# Mutating a minibinder against a PadR family regulator

The target was a PadR family transcriptional regulator from Eubacteriales.

Target sequence: MDNNKSNFRRGSVELMVLYLLSLRDYYGYELTQILKEQTNGVMDIPVGSLYPALYKLIDAGLISDYKMPAGKRLMRVYYHLEASGKKRLELLLKDYRETHEAINNILNYTGDEEIHE

Starting binder sequence: GEEEKKKIKKYLNKVAKRMLKIYKKKGKIVAAKEIIKFLKRLIKAIKAAGDDEKSKRHVRLAKAYINMFIDIGEHLTEKNIKDAFKFLISLVDE

A model of the two together, with the target as the first chain:
């Protein structure tokens, strides 16, 4: 995968995954579909990229996984948001809101003002 | 060395071709199970070869792909298989 195709998209995956898991436990394929569908295809993350990202969150202690039967010979791997993940999500939401406002301030700058010192 | 890396890449390509054949002949669920079996053996081999940070990273990535193949089930595609093995082959160059 292109590591630098969009830093916004890469930086947003952690936030979006942790947020979704704050609503309920989901299995991994379900997360890929929600991200794609709810963002109108903007967050179309290949399964081969999402699962390594999920495992990094597990490794950091932010989420955990568990397996559940899904039919006779199928299993699902569900993910659960841990307490440390909830704290991380709060920080990410604050950072996102502040960054979003800051970016919009620059994007709304018309260039009519001079920088004075 | 370079010769060892070349042999490992050749082996991984052979495994990928075998898994694609299983996918085409026996279906998505059977292919996913065979790939999971392979990844579990690969993890054991990586752990037997070393316990350094690179080996630990490779084990984590293989475990992530096991989760993917467990979970993806009937949604498995040839592209998923090809991409997974392409990624595994890229790790040999690390």
């Amino acid at each position: 995968m292109d590591n630098n195709k969009s830093n916004f998209r890469r930086g947003s995956v952690e936030l979006m995954v942790l947020y979704l898991l704050s609503l309920r436990d989901y299995y991994g394929y379900e997360l890929t579909q929600i991200l794609k569908e709810q963002t109108n295809g903007v967050m179309d993350i290949p399964v081969g990229s999402l699962y390594p990202a999920l495992y990094k969150l597990i490794d950091a202690g932010l989420i955990s996984d568990y397996k559940m039967p899904a039919g006779k010979r199928l299993m699902r791997v569900y993910y659960h948001l841990e307490a440390s993940g909830k704290k991380r999500l709060e920080l990410l939401l604050k950072d996102y809101r502040e960054t979003h406002e800051a970016i919009n301030n620059i994007l709304n700058y018309t260039g009519d003002e001079e920088i004075h010192e | 060395g370079e010769e060892e890396k070349k042999k490992i890449k050749k082996y991984l390509n052979k495994v990928a071709k075998r898994m694609l054949k299983i996918y085409k002949k026996k279906g998505k669920i059977v292919a996913a199970k065979e790939i999971i079996k392979f990844l579990k053996r690969l993890i054991k081999a990586i752990k037997a070869a070393g316990d350094d940070e690179k080996s630990k990273r490779h084990v984590r990535l293989a475990k992530a792909y096991i989760n993917m193949f467990i979970d993806i089930g009937e949604h498995l595609t040839e592209k998923n298989i090809k991409d997974a093995f392409k990624f595994l082959i890229s790790l040999v160059d690390e």

All structures and binding outcomes described here were predicted by computation, not measured.

## Binder helix 3 and the surface around target Tyr51

The first variant, Met68Leu/Ile70Trp/Asp71Thr, was predicted to bind far worse than the starting binder, which served as the reference. All three positions lay on binder helix 3. Met68 had rested against target Val47 and Tyr51, and Ile70 against target Lys67, Met75 and Val77. Asp71 had hydrogen-bonded to target Tyr51 and the backbone of target Gly28 and Tyr29. The variant could not be placed reliably on the target, perhaps because so much of this surface changed shape at once.

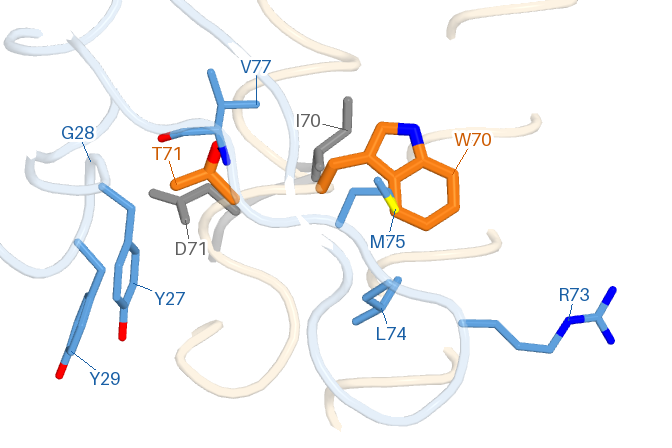
Binder mutations Asp71Thr and Ile70Trp near target Tyr29, Met75 and Val77, with old side chains gray, new ones orange and target residues blue. Throughout, dashed lines are the polar contacts of just the one model drawn; a bond that most other predictions lack is treated as absent in the text.

Lys33Gly/Lys63Met/Asp71Tyr also ranked far lower. Binder Lys33, on helix 2, had sat near the like charge of target Arg73, and binder Lys63 had leaned on target Tyr55. No dependable binding mode emerged. A tyrosine ring may have been too large for the space that Asp71 occupied, although the other mutations could have contributed.

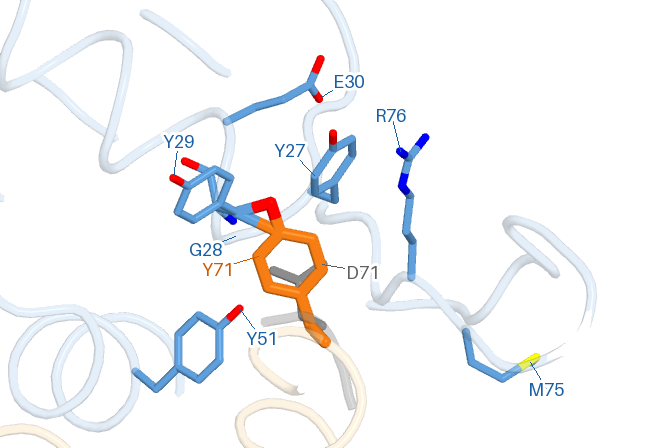
Binder mutation Asp71Tyr with target Tyr27, Gly28, Tyr29 and Tyr51.

Lys26Glu/Ser55Ala left predicted binding essentially unchanged and was not kept. Neither binder position, on helices 1 and 3 respectively, engaged the target consistently before or after, which probably explains why even a charge reversal was tolerated.

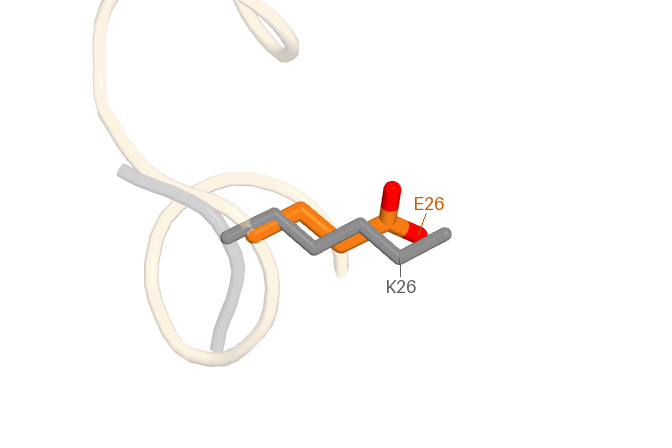
Binder mutation Lys26Glu, with no target residue near enough to draw.

For Met68Phe/Asp71Val, the predicted effect was strongly negative, and the binder's position became uncertain. A rigid ring replaced the flexible methionine beside target Val47 and Tyr51, while valine had no side-chain group able to accept the aspartate's hydrogen bonds. Either could have spoiled the fit.

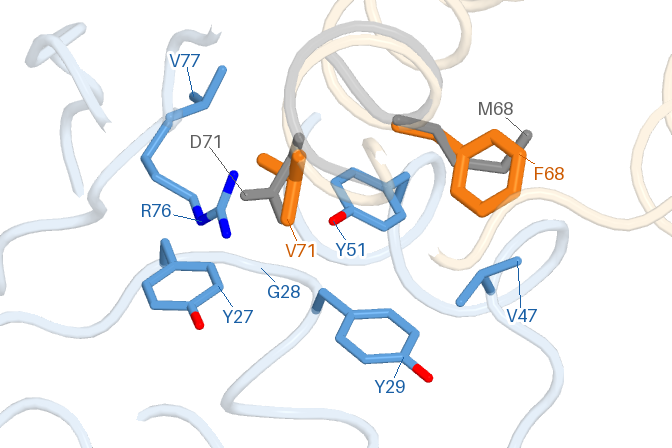
Binder mutations Asp71Val and Met68Phe, overlaid on the earlier design's pose, near target Tyr29, Val47 and Tyr51.

Tyr65Ile/Asn67Phe was predicted to bind much worse. Binder Tyr65 had lain against target Gly48 and Pro52, hydrogen-bonding to the Gly48 backbone. Binder Asn67 had touched target Tyr51 and Val77 and hydrogen-bonded to target Asp65 and Tyr79. Neither hydrophobic replacement could supply such bonds, a plausible reason why no convincing complex was found.

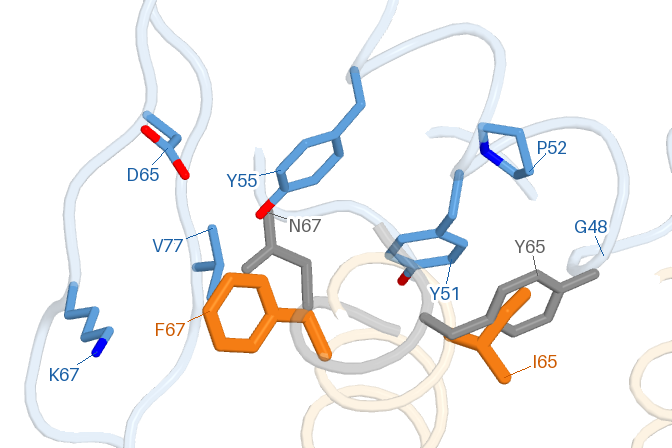
Binder mutations Asn67Phe and Tyr65Ile among target Gly48, Tyr51, Pro52 and Asp65.

## The patches at target Tyr55 and Val47, and the periphery

Arg60Asn/Lys63Thr/Tyr65Phe ranked lower than the reference. Binder position 60 traded a salt bridge with target Asp59 for a hydrogen bond to target Tyr55, while Thr63 no longer held on to that tyrosine. Phe65, lacking a hydroxyl, retained target Pro52 but lost Gly48. Binder Asn67 also lost its contacts with target Tyr51 and Tyr79, so the cost may have been spread across the helix.

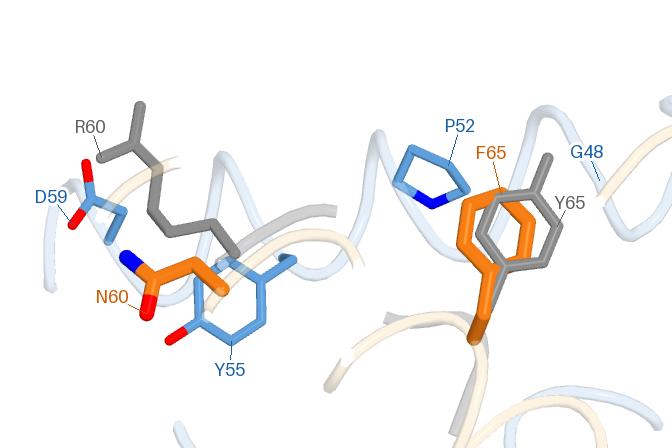
Binder mutations Arg60Asn and Tyr65Phe beside target Gly48, Pro52, Tyr55 and Asp59.

Asp51Lys/Asn80Glu/Phe87Lys was predicted to bind better and became the reference. On binder helix 4, Asn80 had only grazed target Val47, whereas the longer glutamate settled against it, presumably through its methylene groups. Binder positions 51, in a loop, and 87, on helix 4, made no lasting target contact in either form. The gain came despite binder Tyr65 losing its hydrogen bond to target Gly48, and could not be assigned to one mutation.

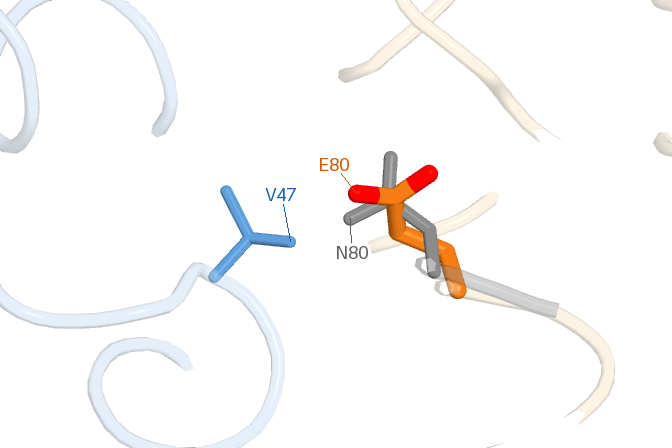
Binder mutation Asn80Glu next to target Val47.

Against this new reference, Lys63Phe/Met68Asp/Glu80Tyr ranked far lower and yielded no trustworthy arrangement. Aromatic rings replaced flexible binder side chains beside target Tyr55 and Val47. Asp68 put a charge where methionine had met target Val47 and Tyr51, and stripping water from a carboxylate at such a nonpolar site was likely to be costly.

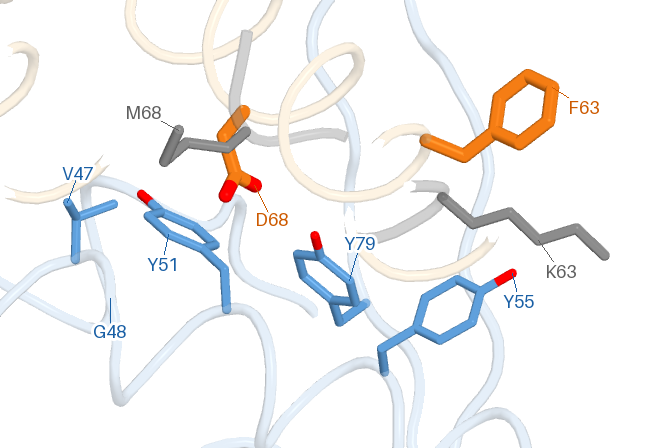
Binder mutations Met68Asp and Lys63Phe near target Val47, Tyr51 and Tyr55.

The predicted effect of Gly1Ser/Lys33Ser was neutral, so the reference stayed. The binder's first residue had no regular contact with the target either way. Ser33 removed the positive charge near target Arg73 without forming a contact of its own, suggesting that any repulsion there had been minor.

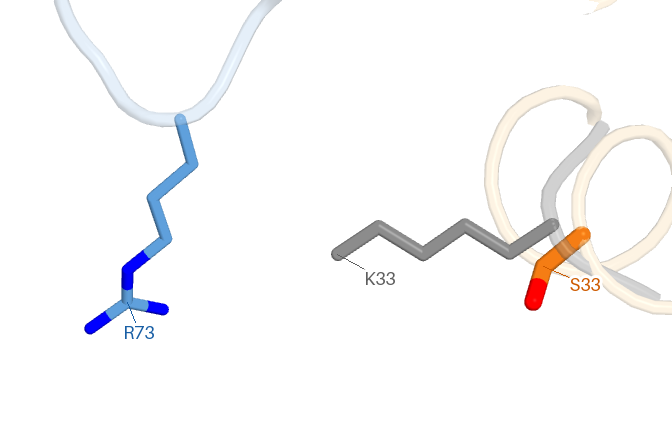
Binder mutation Lys33Ser near target Arg73.

## Helix 3 between target Asp59 and the Tyr29 region

Tyr65Asn/Asp71Asn/Glu74Met was predicted to bind worse. Binder Asn71 still bonded to target Tyr51 and the Val77 backbone, as Asp71 did in this reference, but lost the backbone bonds to target Gly28 and Tyr29. An amide accepts hydrogen bonds less readily than a carboxylate, which may explain that loss. Binder positions 65 and 74 gave up light contacts with target Gly48, Pro52 and Leu74, and binder Ile72 parted from target Tyr29.

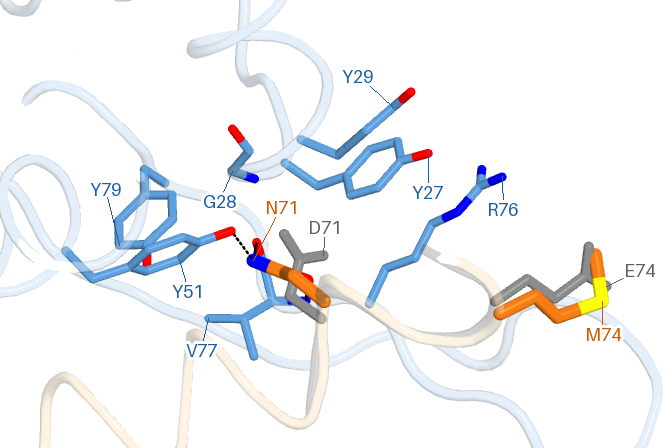
Binder mutations Asp71Asn and Glu74Met with target Gly28, Tyr29, Tyr51, Arg76 and Val77.

Arg60Ala/Asp71Gly/Glu80Asp ranked about level with the reference and was not adopted. The binder lost its salt bridge to target Asp59 and all the hydrogen bonds of Asp71. However, Ala60 touched target Tyr55, Asp80 stayed on target Val47, binder Ile29 reached target Arg73, and binder Tyr65 regained its bond to target Gly48. These contacts may have compensated. Evidently, neither Arg60 nor Asp71 was indispensable in this setting.

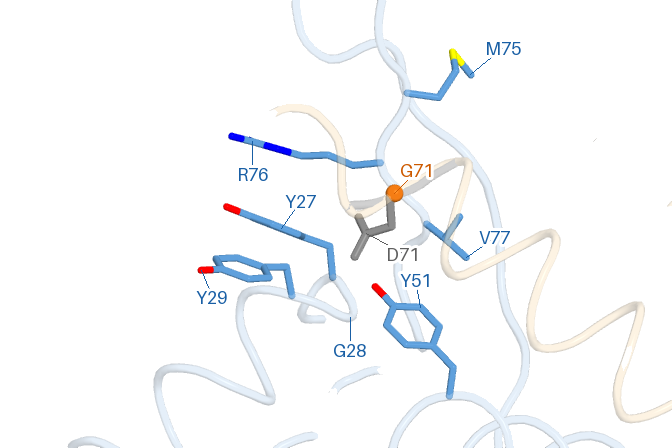
Binder mutation Asp71Gly near target Gly28, Tyr29, Tyr51 and Val77.

Arg60Trp/Leu61Lys had a large negative predicted effect. Binder Trp60 lay against target Pro52 and Tyr55 instead of pairing with Asp59, and Lys61 met target Pro52 as leucine had. Binder Asp71 lost its bond to the target Val77 backbone, though Tyr65 recovered its bond to target Gly48. Since the salt bridge had been dispensable in the preceding variant, tryptophan's bulk or a charge beside the nonpolar proline seemed likelier causes.

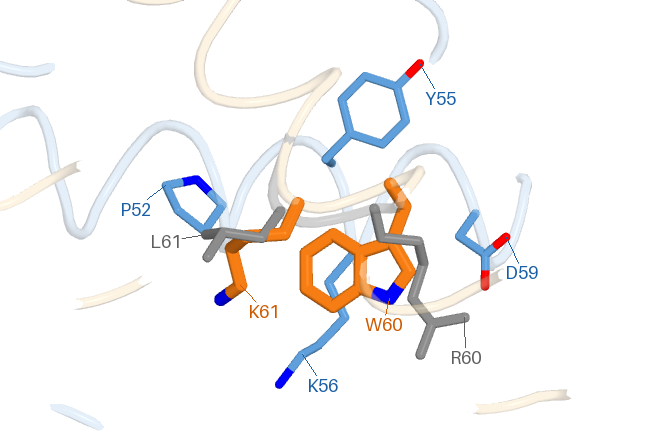
Binder mutations Arg60Trp and Leu61Lys beside target Pro52, Tyr55, Lys56 and Asp59.

Arg41Lys/Gly73Pro ranked higher and was carried forward as the reference. Binder position 41, on helix 2, remained without a stable target contact, and Pro73 only brushed target Leu74, as glycine had. Elsewhere, binder Tyr65 restored its packing and hydrogen bond with target Gly48 and binder Ile72 gained target Val47, while Asn67 left target Tyr51. Proline usually disrupts helices, but here it may have reshaped helix 3 favorably. The mutated residues' own contacts did not explain the gain.

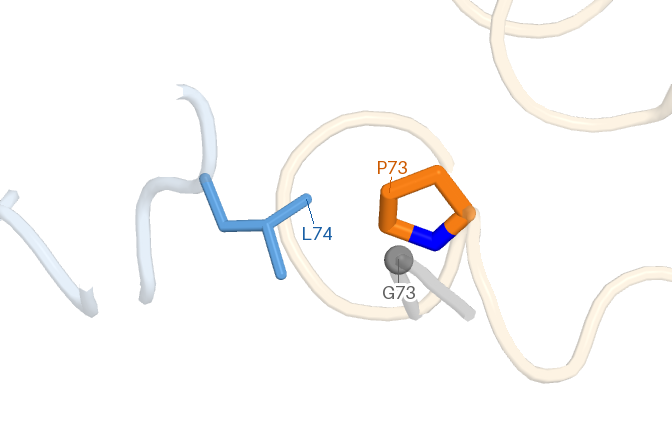
Binder mutation Gly73Pro next to target Leu74.

Arg60Leu/Asp71Glu was predicted to bind worse than that reference. Binder Leu60 touched target Tyr55 and Asp59 but could form no salt bridge. Glu71 kept the hydrogen bonds to target Gly28, Tyr29 and Tyr51, yet exchanged target Val77 for packing against Tyr27, Gly28, Tyr29 and Arg76. Binder Ile70 lost Val77 too, so the longer acid may have shifted the helix away from that target strand.

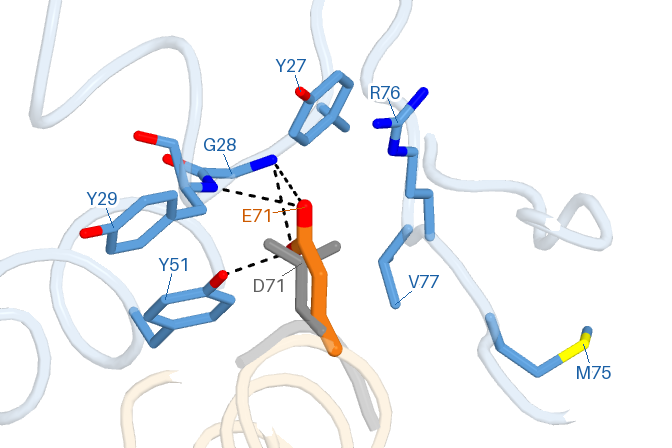
Binder mutation Asp71Glu among target Tyr27, Gly28, Tyr29, Tyr51, Arg76 and Val77.

With Ile70Ala/Asp71Gly, the design ranked far lower. Both small binder residues merely skimmed the target, giving up the packing on target Lys67, Met75 and Val77 and the aspartate's hydrogen bonds. Binder Tyr65 also lost target Gly48, and Ile72 lost target Tyr51. Gly71 had been tolerated earlier, which pointed to Ile70 or the combined loss, although the accompanying mutations and the reference differed.

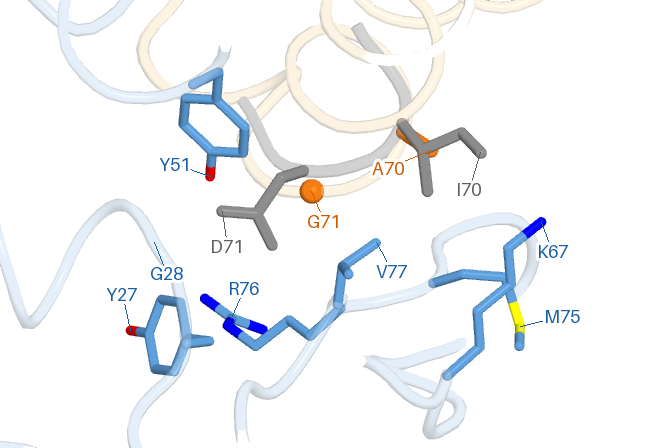
Binder mutations Asp71Gly and Ile70Ala near target Tyr51, Lys67, Met75 and Val77.

## The faces meeting target Tyr55, Leu74 and Tyr29

Lys63Val/Glu74Phe was predicted to bind far worse. The new binder residues still touched target Tyr55 and Leu74, respectively, but phenylalanine could not keep the salt bridge that Glu74 made with target Arg76 in this reference. Binder Asp71 also stopped packing against target Val77, and Ile72 against target Tyr51. The lost charge pair and valine's poorer suitability for helices were both plausible causes.

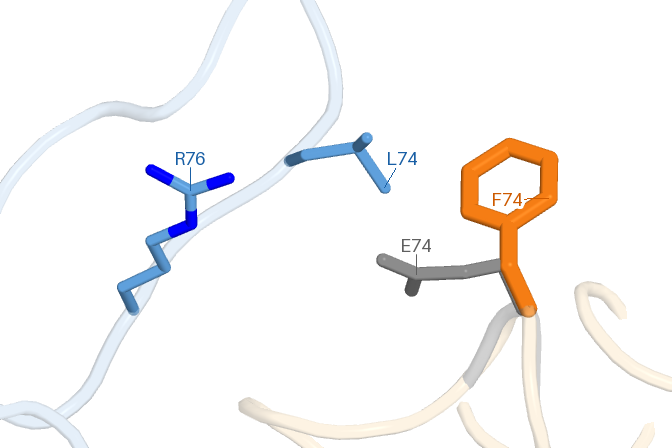
Binder mutation Glu74Phe beside target Leu74 and Arg76.

The predicted effect of Lys63Met/Met68Tyr/His75Ile was strongly negative. Each binder position kept its target partners: Tyr55 for 63, Val47 and Tyr51 for 68, and Tyr29 for 75. Around them, binder Arg60, Ala64 and Tyr65 lost packing on target Asp59, Tyr55 and Pro52, respectively, while Ala64 and Asn67 gained target Tyr51. The bulkier Tyr68 may have tilted the helix, though its effect was not isolated.

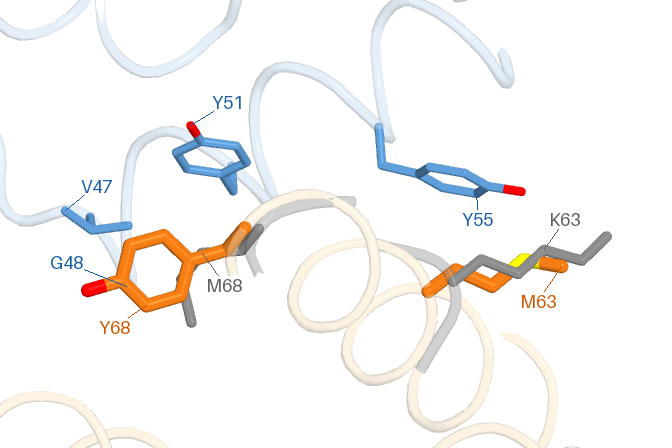
Binder mutations Met68Tyr and Lys63Met with target Val47, Gly48, Tyr51 and Tyr55.

Ala64Gln/Pro73Ser ranked much lower. Binder Ala64 had nestled against target Pro52 and Tyr55, whereas glutamine touched only Tyr55. Neighboring binder Arg60, Leu61 and Lys63 lost their packing on the same target helix, as though the larger side chain had wedged the surfaces apart. Ser73 still grazed target Leu74, but removing the proline may also have mattered.

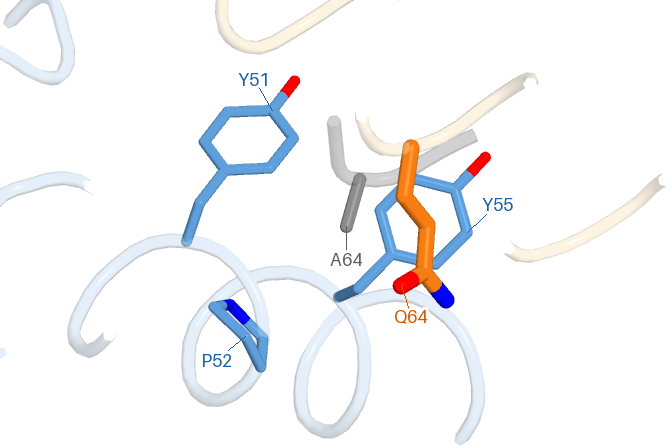
Binder mutation Ala64Gln near target Tyr51, Pro52 and Tyr55.

## The complete interface

The best design carried Arg41Lys/Asp51Lys/Gly73Pro/Asn80Glu/Phe87Lys. It was predicted to bind far better than the starting binder, with a confidently modelled interface.

Final binder sequence: GEEEKKKIKKYLNKVAKRMLKIYKKKGKIVAAKEIIKFLKKLIKAIKAAGKDEKSKRHVRLAKAYINMFIDIPEHLTEKEIKDAFKKLISLVDE

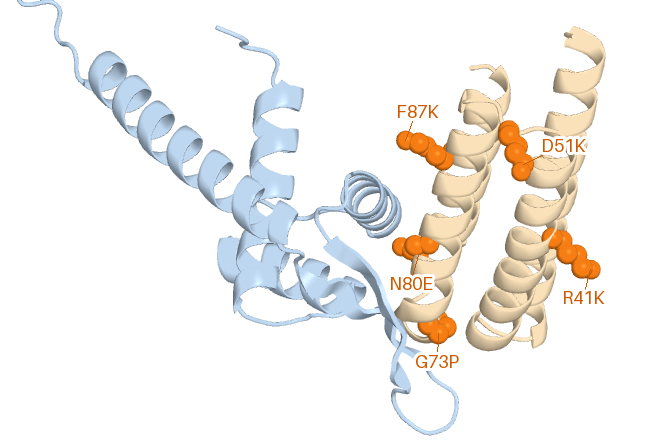
The whole final complex, with the target pale blue, the binder pale orange and side chains that differ from the start as orange spheres.

## What the predictions favored

Binder helix 3 carried most of the interface. Along the target helix bearing Tyr51, Pro52 and Tyr55, the predictions favored a small Ala64, nonpolar Leu61 and Met68, a long Lys63, and Tyr65 with its hydroxyl available to the target Gly48 backbone. On the target's strands, they favored polar Asn67 facing Asp65, hydrophobic Ile70 against Lys67, Met75 and Val77, and acidic Glu74 pairing with Arg76. Binder Ile72 and His75 covered target Tyr29.

Binder Asp71 suited the target's Gly28 and Tyr29 backbone and Tyr51 hydroxyl, and Arg60 complemented target Asp59, although one variant lost both without a predicted penalty. Glu80 against target Val47 and Pro73 arrived with the gains, but each came alongside mutations outside the interface.

The combinations to avoid were those putting bulky side chains at binder positions 60, 64, 68 or 70, a charge at 61 or 68, or hydrophobic residues at 67, 71 or 74, and those shrinking 70 and 71 together. Because every variant combined mutations, these preferences remained inferences about individual positions.